User: What is the target, and where is the site?

Model: It is a CpXC domain-containing protein from Bacillota, possibly just one domain of it. The site includes its N-terminal end and a group of strands with neighbouring loops and helices. All structures and binding effects here are computed, so experiments might show otherwise.

User: The target sequence is: MKERMIPVTCPHCGHVFEIKRDTVVIAQMDRVARSRLDDGSYFMHQCQNCKSMFYLYYPFLYRDPKKKFNLVLTEQKSIDNLCEDEQVVLCHSVSQFLLAFKIYDQCLNPKMVLVKKKQLEKKLNRSVKFDYFDMKNHCLWFEDIAVSLTEKECKEILIL

The starting 63-residue minibinder is: QDEFDEPLSDPDLSEEEKYDYRVARRLYRAMLGLPVDGPYFDSYVSWSRYKEAIATGDKSLLQ

The first step is E3M, in the binder's first helix. Is it predicted to bind more weakly or more strongly?

Model: Probably neither, so the parent sequence, the best so far, stays. Methionine gives up a salt bridge with the target's R4 but lies against the target's M1 and R4, perhaps an even trade.

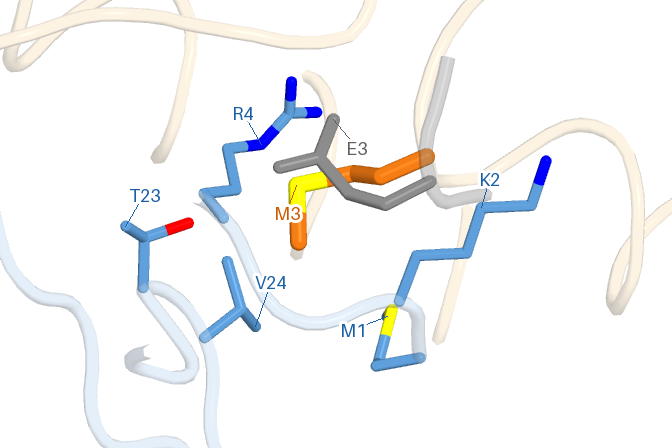
E3M is shown with the target's M1, K2 and R4, with the old side chain gray, the new one orange and target residues blue. Only one of the repeated predictions is pictured each time, with dashes for its possible hydrogen bonds; the description keeps to bonds found in a majority of the models.

User: After E17Q, in the second helix, how well is it expected to bind?

Model: Probably better, and this becomes the parent sequence. Both residues touch the target's M29, so the contacts leave the gain unexplained, though a neutral amide may suit that nonpolar neighbour better.

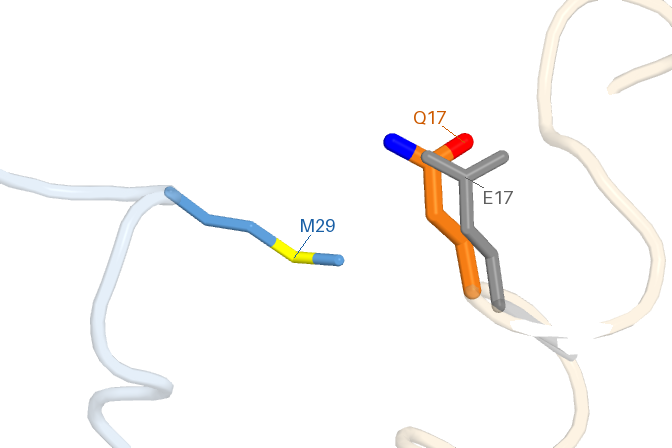
E17Q is shown with the target's M29.

User: Would P7G, in the first helix, hurt its grip?

Model: Yes, binding is predicted to weaken, and it is dropped. Proline rests on the target's M1, while the variant cannot be placed reliably. Glycine may cost both that packing and backbone rigidity.

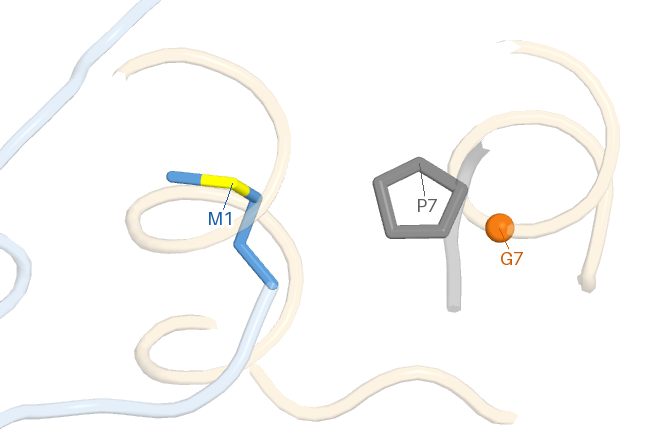
P7G is overlaid on the earlier pose, beside the target's M1.

User: Does it attach better after Y28R, in the second helix?

Model: No, about as before in the prediction, so the parent stays. Tyrosine hydrogen-bonds to the target's R4 and touches T23 and V24. Arginine keeps T23 and bonds to the target's P59 backbone, which may compensate.

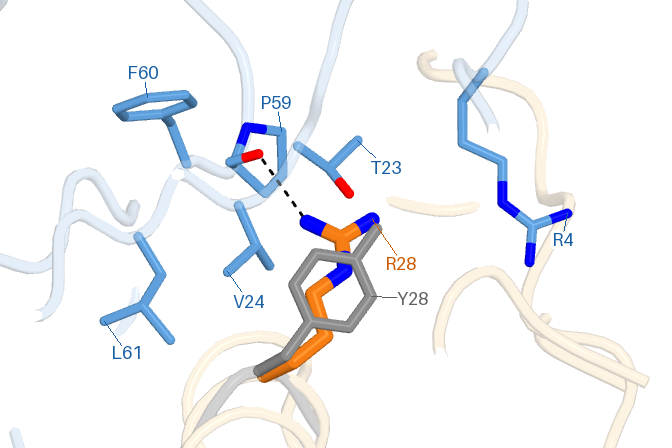
Y28R is shown with the target's R4, T23, V24 and P59.

User: V23Q/Y44S: keep or toss?

Model: Toss; predicted binding worsens, and the pose becomes uncertain. The binder's V23, in the second helix, leans on the target's R63, while its loop residue Y44 has no stable contact. Both substitutions remove nonpolar surface, but their effects cannot be separated.

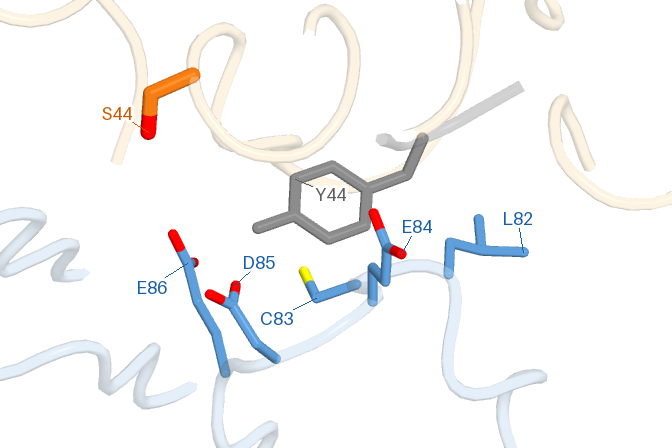
Y44S is overlaid on the earlier pose, near the target's L82 to E86.

User: Is D20N/S46T likely to harm binding?

Model: No, it is predicted to be neutral, and the parent stays. At binder position 20, in the second helix, a hydrogen bond to the target's R63 replaces a salt bridge and appears to suffice. Loop position 46 makes no lasting contact either way.

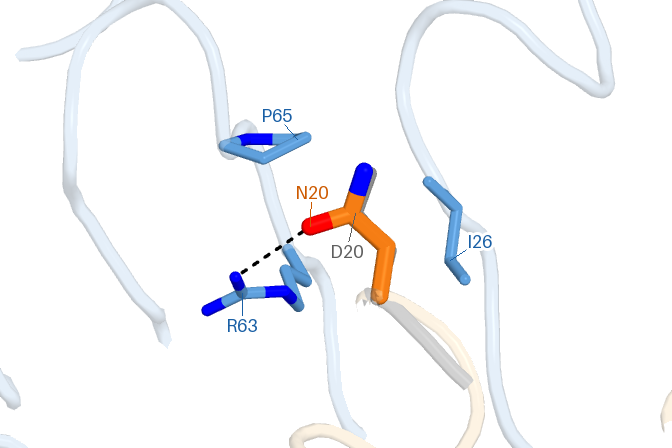
D20N is shown with the target's I26, R63 and P65.

User: Is E3D/F4N/V23M predicted to bind more weakly or more strongly?

Model: More weakly, most likely, with no dependable pose, so it is dropped. The binder's E3 pairs with the target's R4, its F4 covers M1 and V24, and its V23 meets R63. Losing the first helix's aromatic ring may matter, but no mutation is isolated.

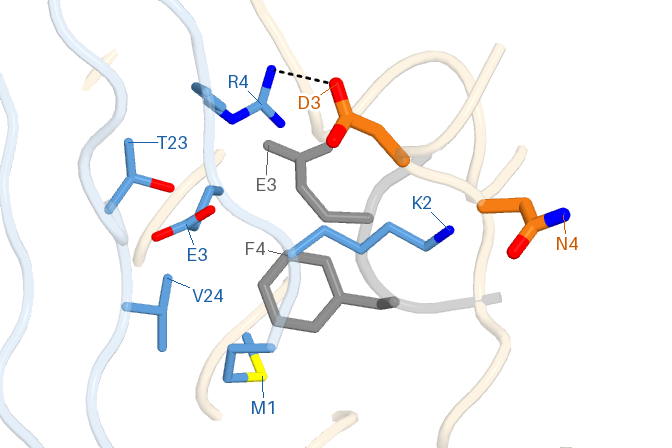
E3D/F4N is shown with the target's M1, R4 and V24.

User: How well is it expected to bind after E3L?

Model: Probably about as well as before, so the parent stays. Leucine touches the target's K2 in place of M1 and R4, again suggesting that the salt bridge is dispensable.

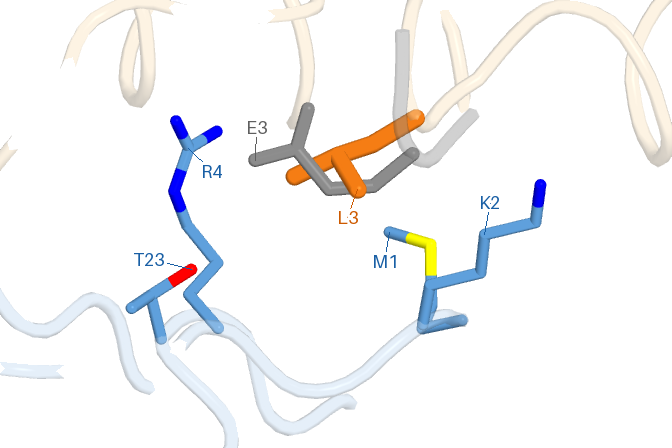
E3L is shown with the target's M1, K2 and R4.

User: Would E3M/Y19H/K51E hurt its grip?

Model: No, predicted binding improves, making this the parent sequence. The pose shifts. The binder's M3 covers the target's M1, R4 and V24, while H19, in the second helix, loses tyrosine's faint contact with R63.

In the third helix, E51 hydrogen-bonds to the target's Q96, where lysine had no steady partner. The binder's loop residues Y40 and Y44 also reach the target's D80 and K77 backbone. E3M alone was neutral earlier, so the other mutations or the combination may be responsible.

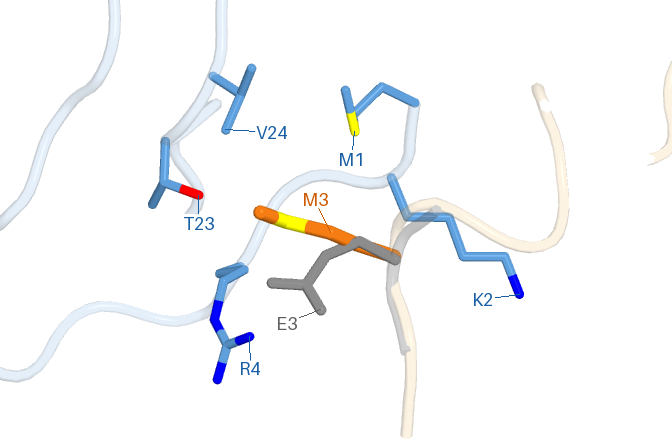
E3M is shown with the target's M1, R4 and V24.

User: Does it attach better with D20N alone?

Model: No, predicted binding is about the same, and the parent stays. Asparagine again hydrogen-bonds to the target's R63 and touches P65, so a charge seems optional here.

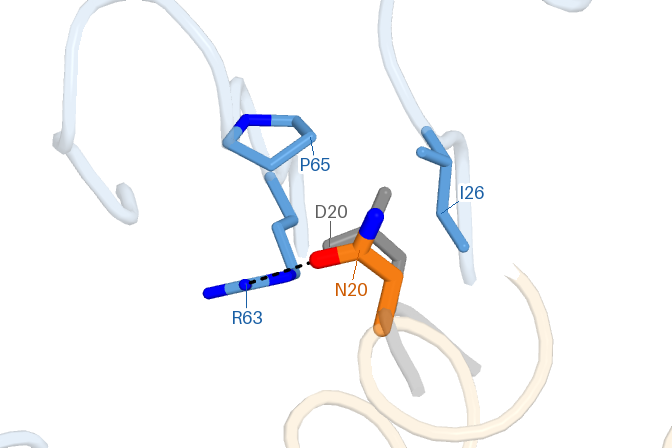
D20N is shown with the target's I26, R63 and P65.

User: D37G, in the loop after the second helix: keep or toss?

Model: Keep; predicted binding improves, giving a new parent. Neither residue has a steady target contact, but the binder's A30 gains the target's I79, and its F41 gains N81. Glycine may let the loop settle more comfortably.

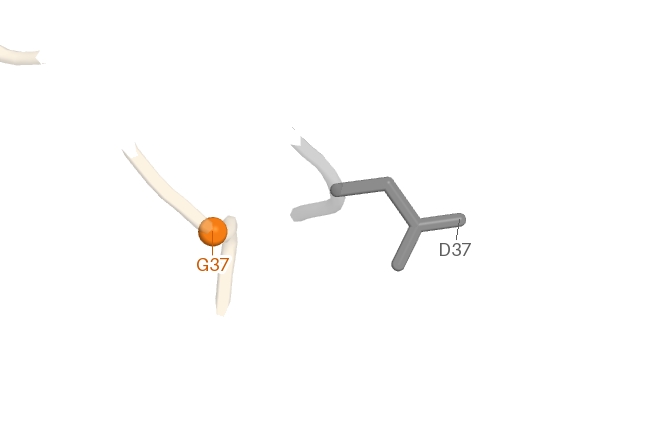
D37G is shown with no target residue near enough to draw.

User: Is A30S/V45E likely to be harmful?

Model: Yes, it is predicted to be far worse, with no reliable pose, and is dropped. The binder's A30, in the second helix, touches the target's I79. Its loop residue V45 pairs backbones with the target's V88 and L90 and rests on V89. Polar replacements may suit these greasy surfaces poorly, though either could be responsible.

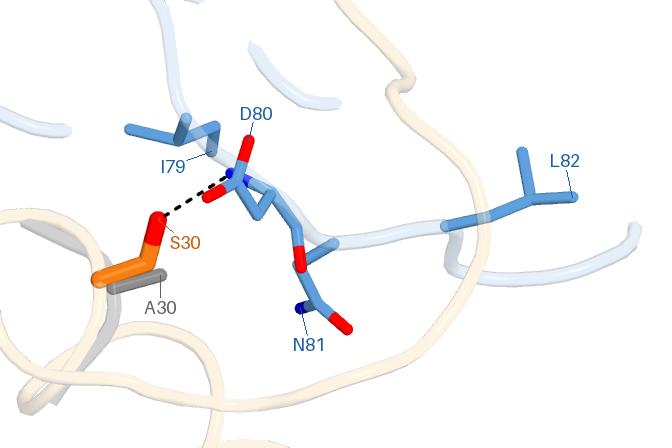
A30S is shown with the target's I79 to L82.

User: With F41S, in that loop, is it predicted to bind more weakly or more strongly?

Model: More weakly, most likely, so the parent stays. Phenylalanine lies along the target's N81 to E84 and pairs backbones with N81. Serine only grazes N81, suggesting that the ring holds this stretch in place.

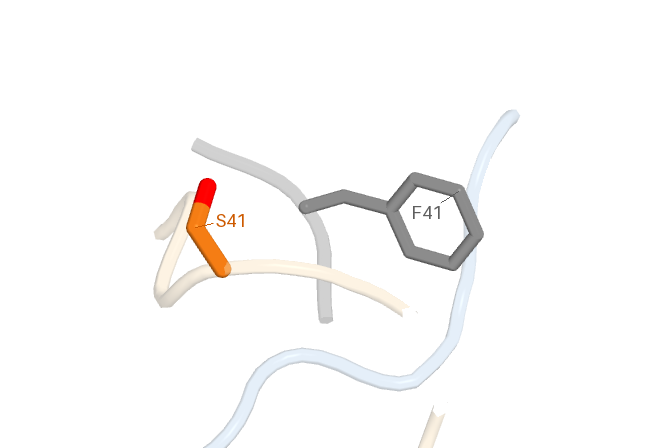
F41S is shown with the old binder overlaid on the new pose and no target residue near enough to draw.

User: How well is it expected to bind after Y28W/S46G/E51Y?

Model: Probably much less well, with an uncertain pose, so it is dropped. The binder's Y28 bonds to the target's R4 and T23, its E51 bonds to Q96, and its S46 brushes L90. Bulkier rings or a looser backbone could each be the cause.

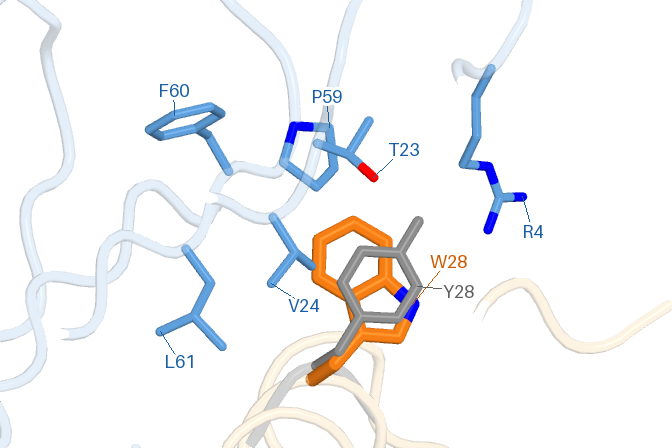
Y28W is shown with the target's R4, T23, V24 and P59.

User: Would S48D, in the third helix, hurt its grip?

Model: No, predicted binding holds steady, and the parent stays. Aspartate keeps serine's hydrogen bond to the target's Q96 and adds one to H92. The binder's A30 and Y44 lose the target's I79, possibly offsetting that.

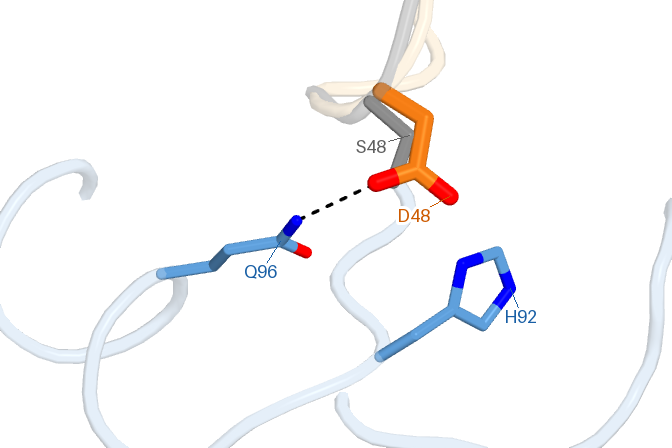
S48D is shown with the target's H92 and Q96.

User: Does it attach better after E6V/E51A/L62I?

Model: No, far less well in the prediction, so it is dropped. Binder position 6, in the first helix, loses a light touch on the target's M1, and position 51 loses its bond to Q96. Near the binder's C-terminus, isoleucine loses leucine's packing and backbone bond with the target's K111. The third helix may be less well anchored, but the blame cannot be assigned.

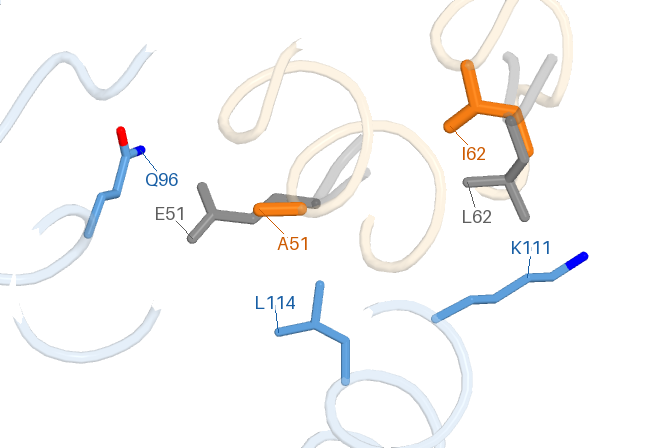
E51A/L62I is shown with the target's Q96, K111 and L114.

User: L32N/I54A: keep or toss?

Model: Keep; predicted binding improves, and this becomes the parent. The binder's N32, in the second helix, only skims the target's P59, which leucine rested on. Its A54, in the third, retains the target's L114, V115 and K118, while its W47 gains C91 and its E51 trades Q96 for L114. A smaller side chain may seat that helix better, though neither mutation is tested alone.

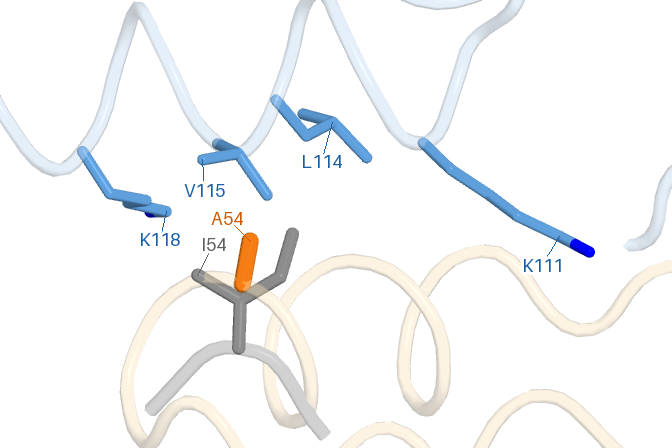
I54A is shown with the target's L114, V115 and K118.

User: Is Y44H/E51Q likely to be harmful?

Model: Yes, a large loss is predicted, so the parent stays. The binder's Y44 bonds to the target's K77 backbone and fits against S78, I79, V88 and L90. Histidine bonds to the I79 backbone instead and loses the packing on that residue. The binder's Q51 trades the target's L114 for Q96. The smaller, more polar ring may fill this nonpolar patch poorly, but it is not isolated.

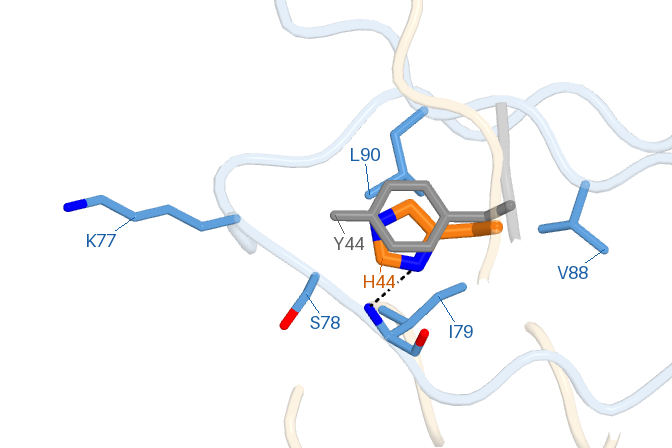
Y44H is shown with the target's K77, S78, I79, V88 and L90.

User: Is F41W/E51D predicted to bind more weakly or more strongly?

Model: More weakly, most likely, so it is dropped. Tryptophan keeps the backbone pairing with the target's N81 but loses packing on N81 and L82. Aspartate swaps the target's L114 for a salt bridge with K118. Either change may fit less well.

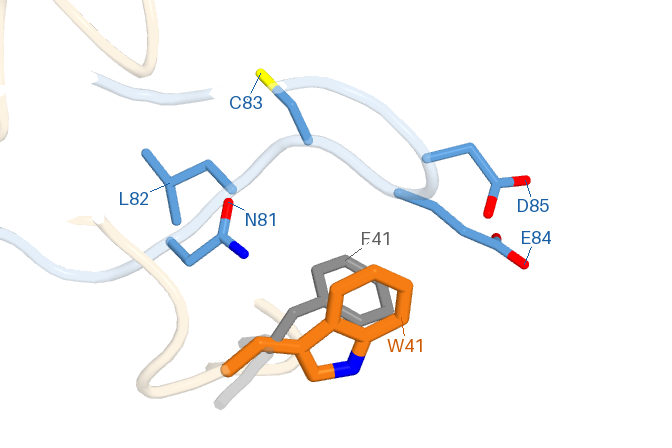
F41W is shown with the target's N81 to D85.

User: Which design is best overall, and what does this target want?

Model: The best carries E3M/E17Q/Y19H/L32N/D37G/K51E/I54A. It is predicted to bind far better than the start, with a confidently modelled interface.

Its sequence is: QDMFDEPLSDPDLSEEQKHDYRVARRLYRAMNGLPVGGPYFDSYVSWSRYEEAAATGDKSLLQ

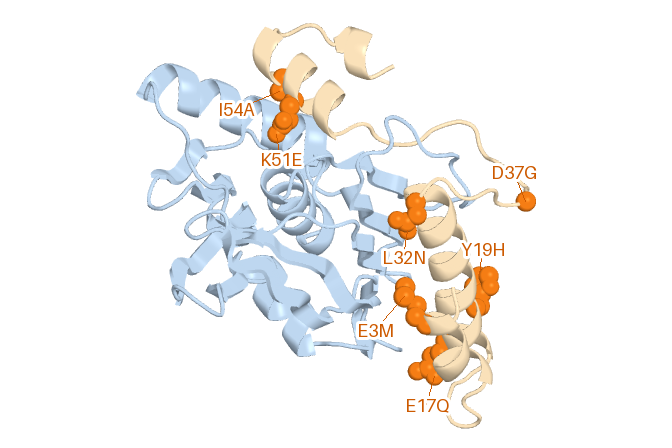
The final complex has the target in pale blue and the binder in pale orange, with side chains that differ from the start as orange spheres.

The predictions favor nonpolar packing supported by backbone pairing. The binder's M3, F4 and Y21 gather around the target's M1, and its L27 and M31 cover the strands around L61. In the binder's loop, phenylalanine at 41 follows the target's N81 to E84, tyrosine at 44 covers I79, V88 and L90, and valine at 45 pairs with that last strand. The binder's W47 lies among the target's L99, A100, I103 and L114, with a small A54 further along and L62 against K111.

On the binder, the predictions also favor neutral glutamine at 17 and glycine at 37. Aspartate or asparagine serves at 20, and serine or aspartate at 48. Glutamate at 51 fares best, although it is only ever changed alongside other positions.

They argue against glycine at binder position 7 and serine at 41 and, less certainly, against polar replacements at 4, 23, 30, 44 and 45. An added salt bridge or hydrogen bond does not reliably improve predicted binding, particularly when packing is lost with it.